The target was a MobC family plasmid mobilization relaxosome protein from Gammaproteobacteria, and the binder was an antibody Fv.

Target sequence, numbered sequentially: MKNEKLEHLVTFRLSESEYAPYKAILKQTKISRSKLFRSVFITKSALIEVPAPPRPELARLVFLASKTSNNINQIARKLNNAYSTGAISEKVFIETLNNLVSIERSFTSAVDKC

Starting VH and VL, each numbered sequentially: VH: QVQLQQSDAELVKPGASVKISCKASGYNSTVYEMHWVKQKPEQGLEWIGYILPLFGGIKYNEKFKGKATLTADKSSSTAYMQLNSLTSEDSAVYFCKMFAPEYWGQGTTLTVSS VL: DIVMTQSQKFMSTSLGNRVSVTCKASQNVKDYLAWFQQKPGQSPKTLIYSADSRASGVPDRFTGSGSGTDFTLTINNVQSEDLAEYFCQQSYGGLSTFGGGTKLEIK

Predicted starting complex, target first:
Amino acid sequence: MKNEKLEHLVTFRLSESEYAPYKAILKQTKISRSKLFRSVFITKSALIEVPAPPRPELARLVFLASKTSNNINQIARKLNNAYSTGAISEKVFIETLNNLVSIERSFTSAVDKC
Amino acid sequence: QVQLQQSDAELVKPGASVKISCKASGYNSTVYEMHWVKQKPEQGLEWIGYILPLFGGIKYNEKFKGKATLTADKSSSTAYMQLNSLTSEDSAVYFCKMFAPEYWGQGTTLTVSS
Amino acid sequence: DIVMTQSQKFMSTSLGNRVSVTCKASQNVKDYLAWFQQKPGQSPKTLIYSADSRASGVPDRFTGSGSGTDFTLTINNVQSEDLAEYFCQQSYGGLSTFGGGTKLEIK
């Protein structure tokens, strides 16, 4: 019945280790705790997909790509400052900027494949 | 390749404001400068300014400070120029131009007529 | 402001000839110099950037030279489609100005 009253309060407590798997699901899916646990108890199935844990080598790749992107943006900022003050030639600016864009696209592509 | 598509011609009354758009298609990059250029009939080209969305960089020709306001929407790859307090002296063709790489929009004709 | 001067407002030439358009900056702009072609009723088209680098799709007969204050656009083997106005632009220091333009006629 789609409009049944919810007349029965169920309360319980979980330890941190018992709660941890559900904490990740709640963070990723943005559903309420009430909705999650009601679906588990009533249907005897979690309709919420649990993401596979990342492989260690994949997590390392993602970290390095993120750090590299931040460094590229900082270099691009310094490059633009040097250009706007005339400290470098326009050829050097254009060549370097295009190389940085190419590097960033390569890392973004690699991360997206993960 | 990149194409810059500008908004349609505008016919407006003195004292009004207008907002001209320039949408980049064919790639998505926020590290490139988007310039705006004014051309009156039988007259030369006049540089208005540029916006660099990634770093929030904006530069104006002093002549156009207070007249022109440059903004950008990174998610749609669209740059905007708003012209305020319009007079007949603002009647011109306005171009957007990407740098670098070098691409020109088709131009937007603005006519300010009483 | 850096003033860009194109001393020749009009130039006339014949098919197959070589023509040079000059542009002079009021102060040193290094290689921050571009050349544009504009045909009647059309948007400008970039020919040369960074003083001597040809933009994509621009024929080899267009060459740029110079640095600092004196710049030249050379058109070799002039073709009928080269009937246009030619502008220089400097962008040194993040602020930009255009030359007054040179109209090329082809006899």

All structures and outcomes reported here were computed by predictive models; none was measured in an experiment.

### Variant 1: VL Y32M, S91N and G93Y

Against the starting design, which served as the first template, this triple substitution was predicted to impair binding. Tyr32 lies in CDR-L1, and Ser91 and Gly93 in CDR-L3. Y32M exchanged an aromatic phenol for a flexible thioether, S91N enlarged a small polar side chain, and G93Y put a bulky ring where there had been none. Neither the template nor the variant was placed reliably on the target, so no contacts explain the loss, and it cannot be assigned to one substitution. The template was kept.

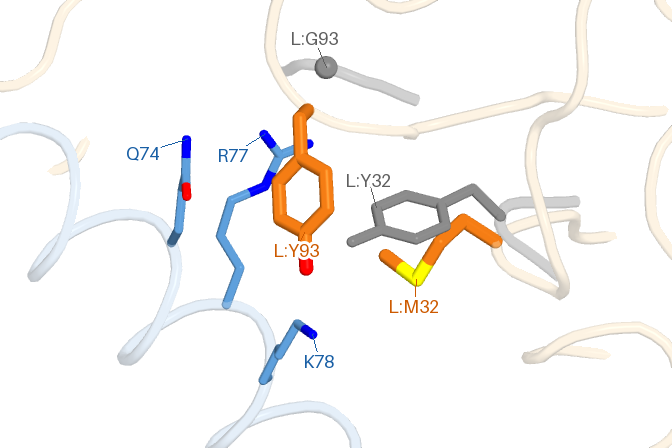
Close-up of VL Y32M and G93Y, with old side chains in gray, new ones in orange and target residues Gln74, Arg77 and Lys78 in blue; the old binder is laid onto the new pose. The close-ups each come from a single predicted structure, whose polar contacts are dashed; the text goes by what most predictions agree on, which may be fewer bonds.

### Variant 2: VH L54F with VL D31E and L33Y

A predicted loss followed here too, and the template stayed unchanged. L54F, in CDR-H2, replaced an aliphatic side chain with an aromatic one. In CDR-L1, D31E kept the negative charge but lengthened the side chain, while L33Y added a larger ring with a hydroxyl. The poses were again too uncertain to say what any of these residues touched, and the three effects cannot be separated.

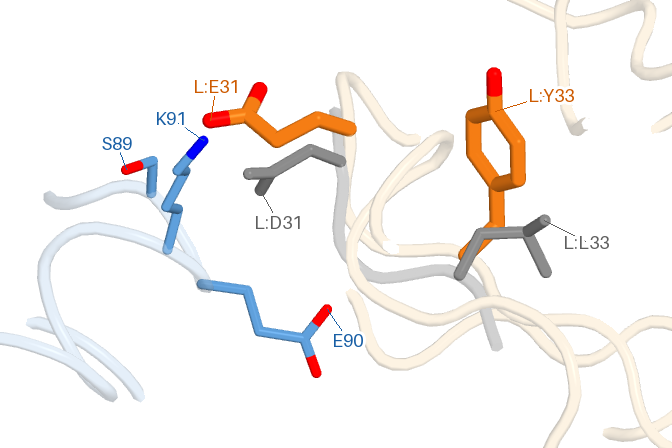
Close-up of VL D31E and L33Y, with target residues Ser89, Glu90 and Lys91.

### Variant 3: VH E33Q

This single substitution was predicted to improve binding, and it became the new template. Residue 33 is in CDR-H1. The contacts of Glu33 could not be assigned, but Gln33 was modelled lightly touching target Asn80, Tyr83 and Phe93. Glutamine is nearly the same size as glutamate but uncharged, so a plausible inference is that a neutral polar group suits these uncharged neighbors better than an acid does.

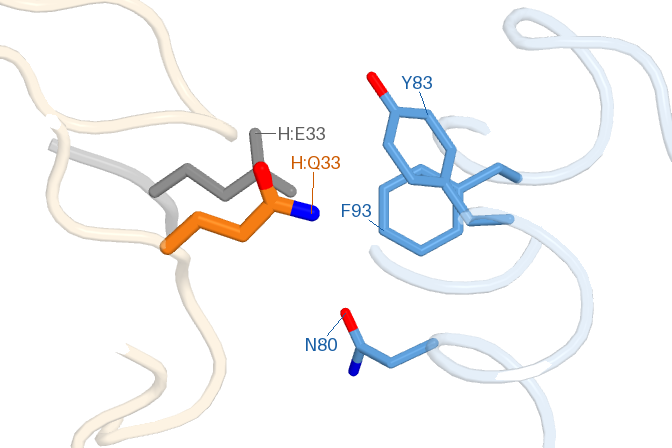
Close-up of VH E33Q, with target residues Asn80, Tyr83 and Phe93.

### Variant 4: VL S50F

Placing phenylalanine at this CDR-L2 position brought a large predicted loss, so the template was retained. Ser50 had hydrogen-bonded to target Glu90 through both its backbone and its side chain, and had rested against target Lys91. Phe50 had no reliably predicted contacts. Its side chain is bulky and cannot hydrogen-bond, which probably makes it a poor partner for a charged glutamate.

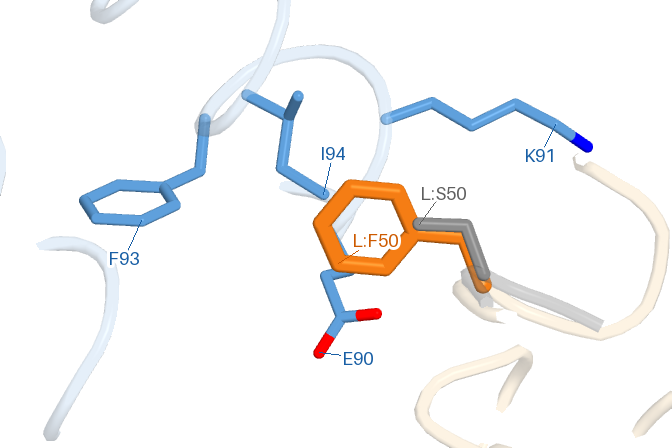
Close-up of VL S50F, with the variant laid onto the earlier design's pose and target residues Glu90, Lys91, Phe93 and Ile94 shown.

### Variant 5: VH Q33T and VL Y32K

Together these substitutions were predicted to impair binding severely, and neither was carried forward. Gln33 had made only light contact with target Asn80, Tyr83 and Phe93. VL Tyr32 had done more: its side chain hydrogen-bonded to the backbone of target Tyr83 and Ile88 and lay against Tyr83, Ser89 and Glu90. The variant had no dependable pose. Lysine lacks the aromatic ring that covered this patch, which may have contributed, but the shorter Thr33 was not tested separately.

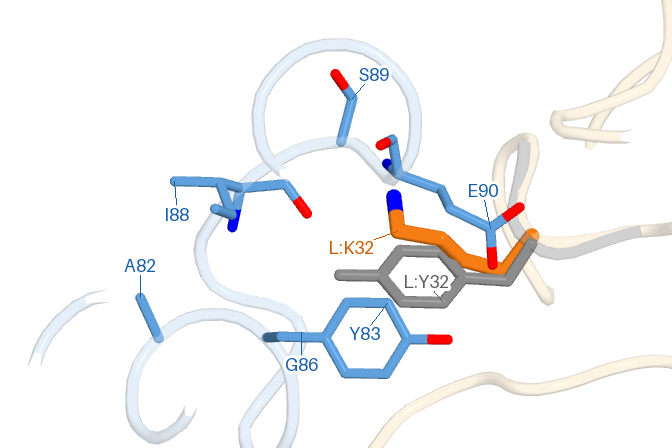
Close-up of VL Y32K, with the variant laid onto the earlier design's pose and target residues Ala82, Tyr83, Gly86, Ile88, Ser89 and Glu90 shown.

### Variant 6: VL D31Y and S53D

The predicted loss was again large, and the template did not change. In CDR-L1, the Asp31 side chain had hydrogen-bonded to the backbone of target Glu90 and Lys91 while contacting Ser89 and Glu90. Ser53, in CDR-L2, had only grazed Lys91. No contacts could be assigned in the variant. D31Y removed a compact, charged group that had been well used, a likely contributor, although the pair alone does not show which substitution did the harm.

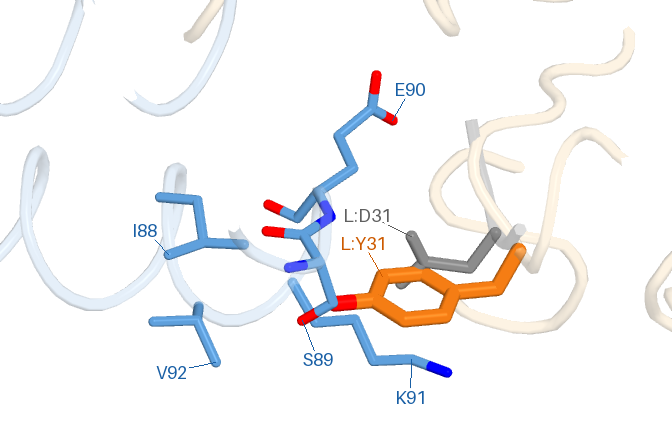
Close-up of VL D31Y, with the variant laid onto the earlier design's pose and target residues Ile88, Ser89, Glu90, Lys91 and Val92 shown.

### Variant 7: VH L52D

Predicted binding was essentially unchanged, and the template was kept. Leu52, in CDR-H2, had packed against target Asn80, whereas Asp52 touched it only lightly. Elsewhere, VH Tyr27 gained contact with target Arg105, and VH Tyr32 gained contact with Leu97 and a hydrogen bond to Asn98. VH Ser29 lost Val101, and VH Leu54 lost Asn73. These gains and losses may have offset one another.

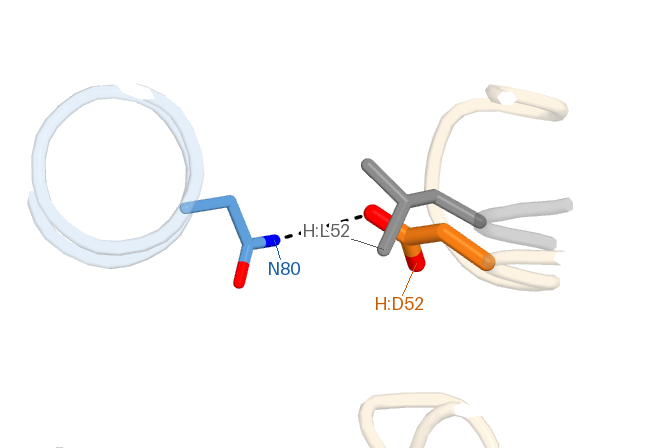
Close-up of VH L52D, with target residue Asn80.

### Variant 8: VH G57D and VL K30N

This pair gave a predicted gain and became the new template. Gly57, in CDR-H2, had no lasting contact with the target; Asp57 formed a salt bridge with target Arg77. In CDR-L1, Lys30 had hydrogen-bonded to the backbone of target Gly86, while Asn30 made only slight contact there. VH Tyr32 also gained contacts with Leu97 and Val101 and a hydrogen bond to Asn98. The new pairing of opposite charges is the likeliest source of the gain, though the two substitutions were not separated.

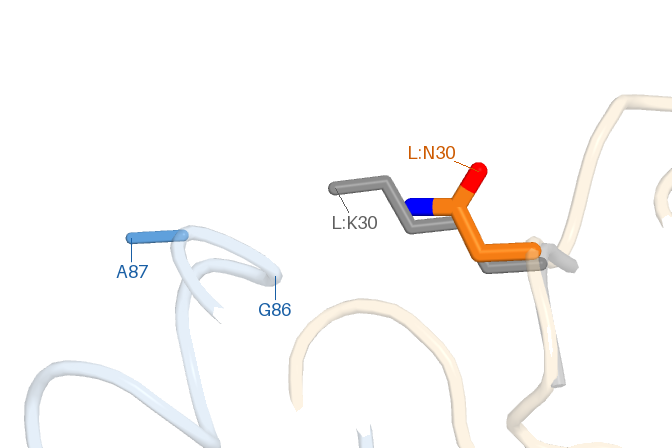
Close-up of VL K30N, with target residues Gly86 and Ala87.

### Variant 9: VH F99W

Tryptophan at this CDR-H3 position was predicted to impair binding greatly, so Phe99 stayed in the template. Phe99 had packed against target Tyr83, Glu90, Phe93 and Ile94. Trp99 kept Glu90 and Ile94 but lost both aromatic neighbors. The larger side chain, although still aromatic, apparently fitted this pocket less well.

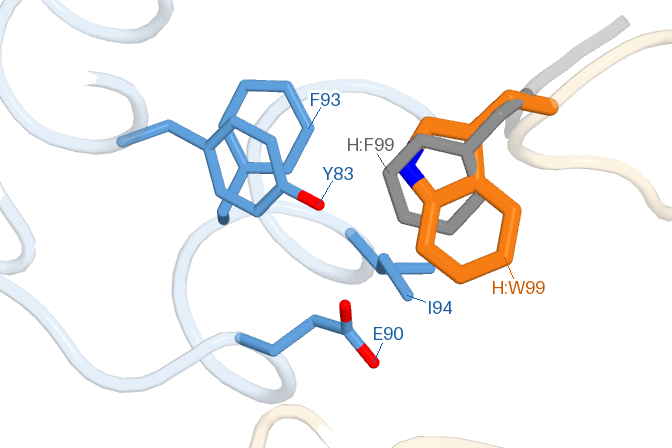
Close-up of VH F99W, with target residues Tyr83, Glu90, Phe93 and Ile94.

### Variant 10: VH F55M and VL S50P

A large predicted loss left the template in place. Phe55, in CDR-H2, had packed against target Asn73 and Arg77, and VL Ser50 had kept its hydrogen bonds to Glu90 and its contact with Lys91. The variant's pose was unreliable. The proline side chain cannot replace serine's hydrogen bond, which may explain part of the loss; how much F55M added is unknown.

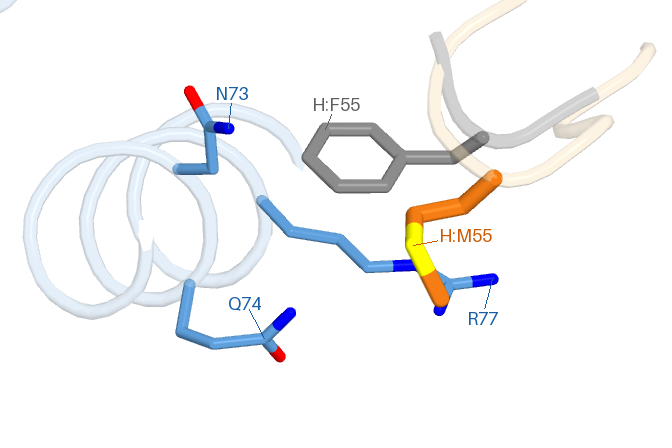
Close-up of VH F55M, with the variant laid onto the earlier design's pose and target residues Asn73, Gln74 and Arg77 shown.

### Variant 11: VL D31Y

Tested alone, D31Y was predicted to impair binding severely, and Asp31 was retained. The substitution was therefore damaging without S53D beside it. Asp31 had again hydrogen-bonded to the backbone of target Glu90 and Lys91 and packed against Ser89 and Glu90, while Tyr31 had no reliable placement. A large, neutral ring is probably a poor substitute for a small acid here.

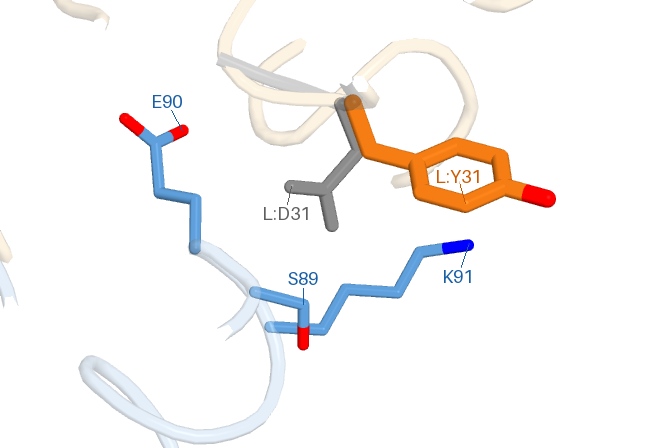
Close-up of VL D31Y, with the variant laid onto the earlier design's pose and target residues Ser89, Glu90 and Lys91 shown.

### Variant 12: VL L33G and Y92E

These two substitutions produced a large predicted loss, and the template was unchanged. Leu33, in CDR-L1, had brushed target Glu90, a contact that Gly33 did not keep. Tyr92, in CDR-L3, had packed against Gly86, which Glu92 touched only weakly. VL Ser91 gained a hydrogen bond to Glu90, but VL Tyr32 lost one to the backbone of Tyr83, and VL Gly94 lost a backbone pairing with Ser84. Losing the Tyr92 ring probably weakened the contact with Gly86, but the share of each substitution is unresolved.

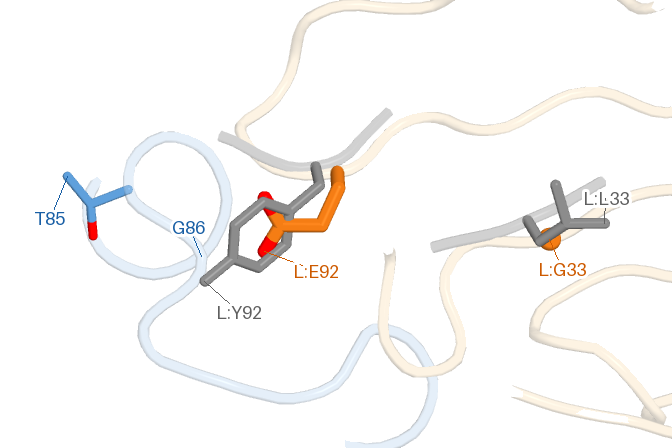
Close-up of VL Y92E and L33G, with target residues Thr85 and Gly86.

### Variant 13: VL D31N

Even this conservative substitution brought a large predicted loss, and the template kept Asp31. Asn31 retained only a light contact with target Glu90; the hydrogen bonds to the backbone of Glu90 and Lys91 were gone. VL Tyr32 also lost its hydrogen bond to the backbone of Tyr83. Because asparagine is close to aspartate in size and still polar, the negative charge itself appears to matter.

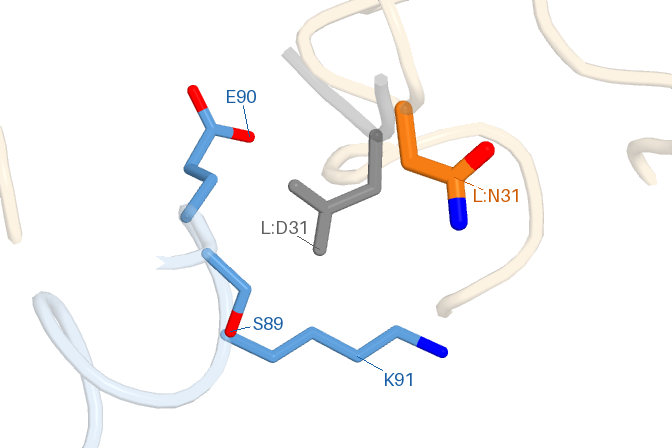
Close-up of VL D31N, with target residues Ser89, Glu90 and Lys91.

### Variant 14: VH V31L, L52V and F55Y

The triple substitution was predicted to improve binding and became the new template. In CDR-H1, Val31 had packed against target Ala76 and Leu97; Leu31 packed against Ala76 and Val101. In CDR-H2, Val52 touched Asn80 more lightly than Leu52 had, while Tyr55 kept the contacts of Phe55 with Asn73 and Arg77. Three hydrogen bonds disappeared: VH Tyr32 to Asn98, VL Tyr32 to the backbone of Tyr83, and VL Gly94 to Ser84. The listed contacts do not account for the gain, nor do they show which substitution produced it.

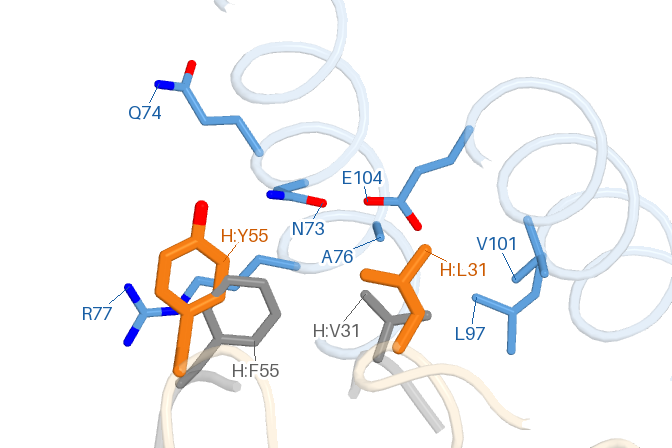
Close-up of VH V31L and F55Y, with target residues Asn73, Gln74, Ala76, Arg77, Leu97, Val101 and Glu104.

### Variant 15: VH L54A

Shortening this CDR-H2 side chain gave a predicted gain, and Ala54 entered the template. Leu54 had packed against target Asn73, which Ala54 only skimmed. VH Tyr32 gained a hydrogen bond to Asn98, VH Tyr50 gained one to Asn80, and VH Tyr55 moved its packing from Asn73 to Ala76. Contacts of VH Tyr27 with Val101 and of VH Leu31 with Ala76 were lost. The smaller side chain may have given neighboring tyrosines room to settle into better contacts.

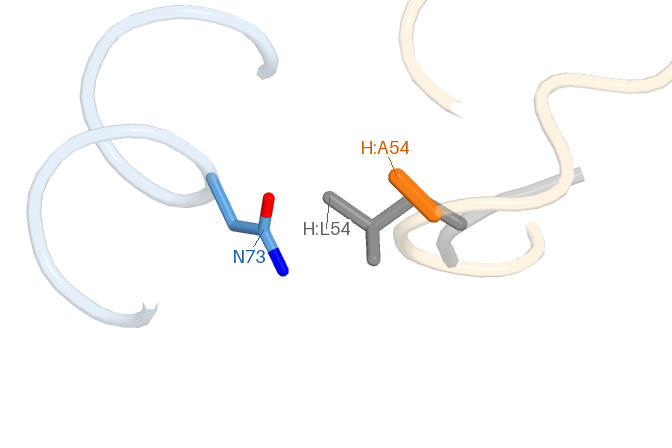
Close-up of VH L54A, with target residue Asn73.

### The best design

The last template was the best design overall, with a large predicted gain over the start and a confidently predicted interface. It combined VH V31L, E33Q, L52V, L54A, F55Y and G57D with VL K30N.

Final VH and VL: VH: QVQLQQSDAELVKPGASVKISCKASGYNSTLYQMHWVKQKPEQGLEWIGYIVPAYGDIKYNEKFKGKATLTADKSSSTAYMQLNSLTSEDSAVYFCKMFAPEYWGQGTTLTVSS VL: DIVMTQSQKFMSTSLGNRVSVTCKASQNVNDYLAWFQQKPGQSPKTLIYSADSRASGVPDRFTGSGSGTDFTLTINNVQSEDLAEYFCQQSYGGLSTFGGGTKLEIK

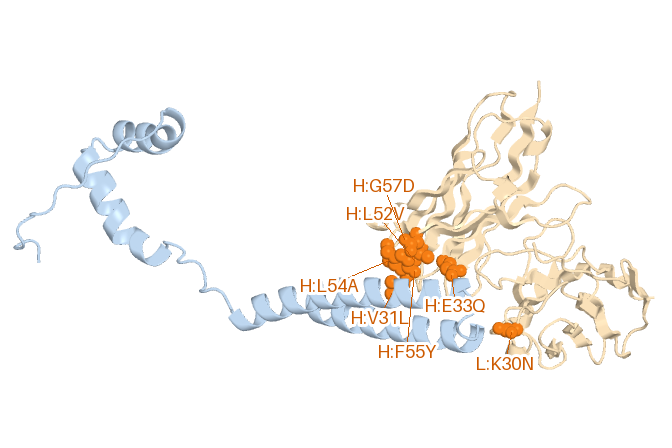
The whole final complex, with the target in pale blue, the binder in pale orange and the side chains that differ from the start as orange spheres.

### What this target wants from a binder

The predictions favor a small acid at VL 31, where Asp31 reaches the backbone of target Glu90 and Lys91. Asn and Tyr each failed there alone; Glu was tried only in a losing combination. VL 50 favors a small hydrogen-bonding residue: Ser50 engages Glu90, Phe was harmful alone, and Pro was part of a losing pair. Tyrosine is the safest choice at VL 32 and 92, although their replacements were never isolated.

On VH, position 99 favors phenylalanine among Tyr83, Glu90, Phe93 and Ile94; even tryptophan was costly. Position 33 favors neutral Gln over Glu, and in the final model Gln33 hydrogen-bonds to Asn80. An acid at 57 is favored to pair with Arg77, with the caveat that it arrived alongside K30N. Position 54 favors a small side chain, while 52 seems tolerant. An aromatic residue at 55 and Leu at 31 fit the best design, but their separate effects are unknown.

The predictions therefore advise against removing the charge at VL 31, placing bulk at VL 50, or enlarging VH Phe99.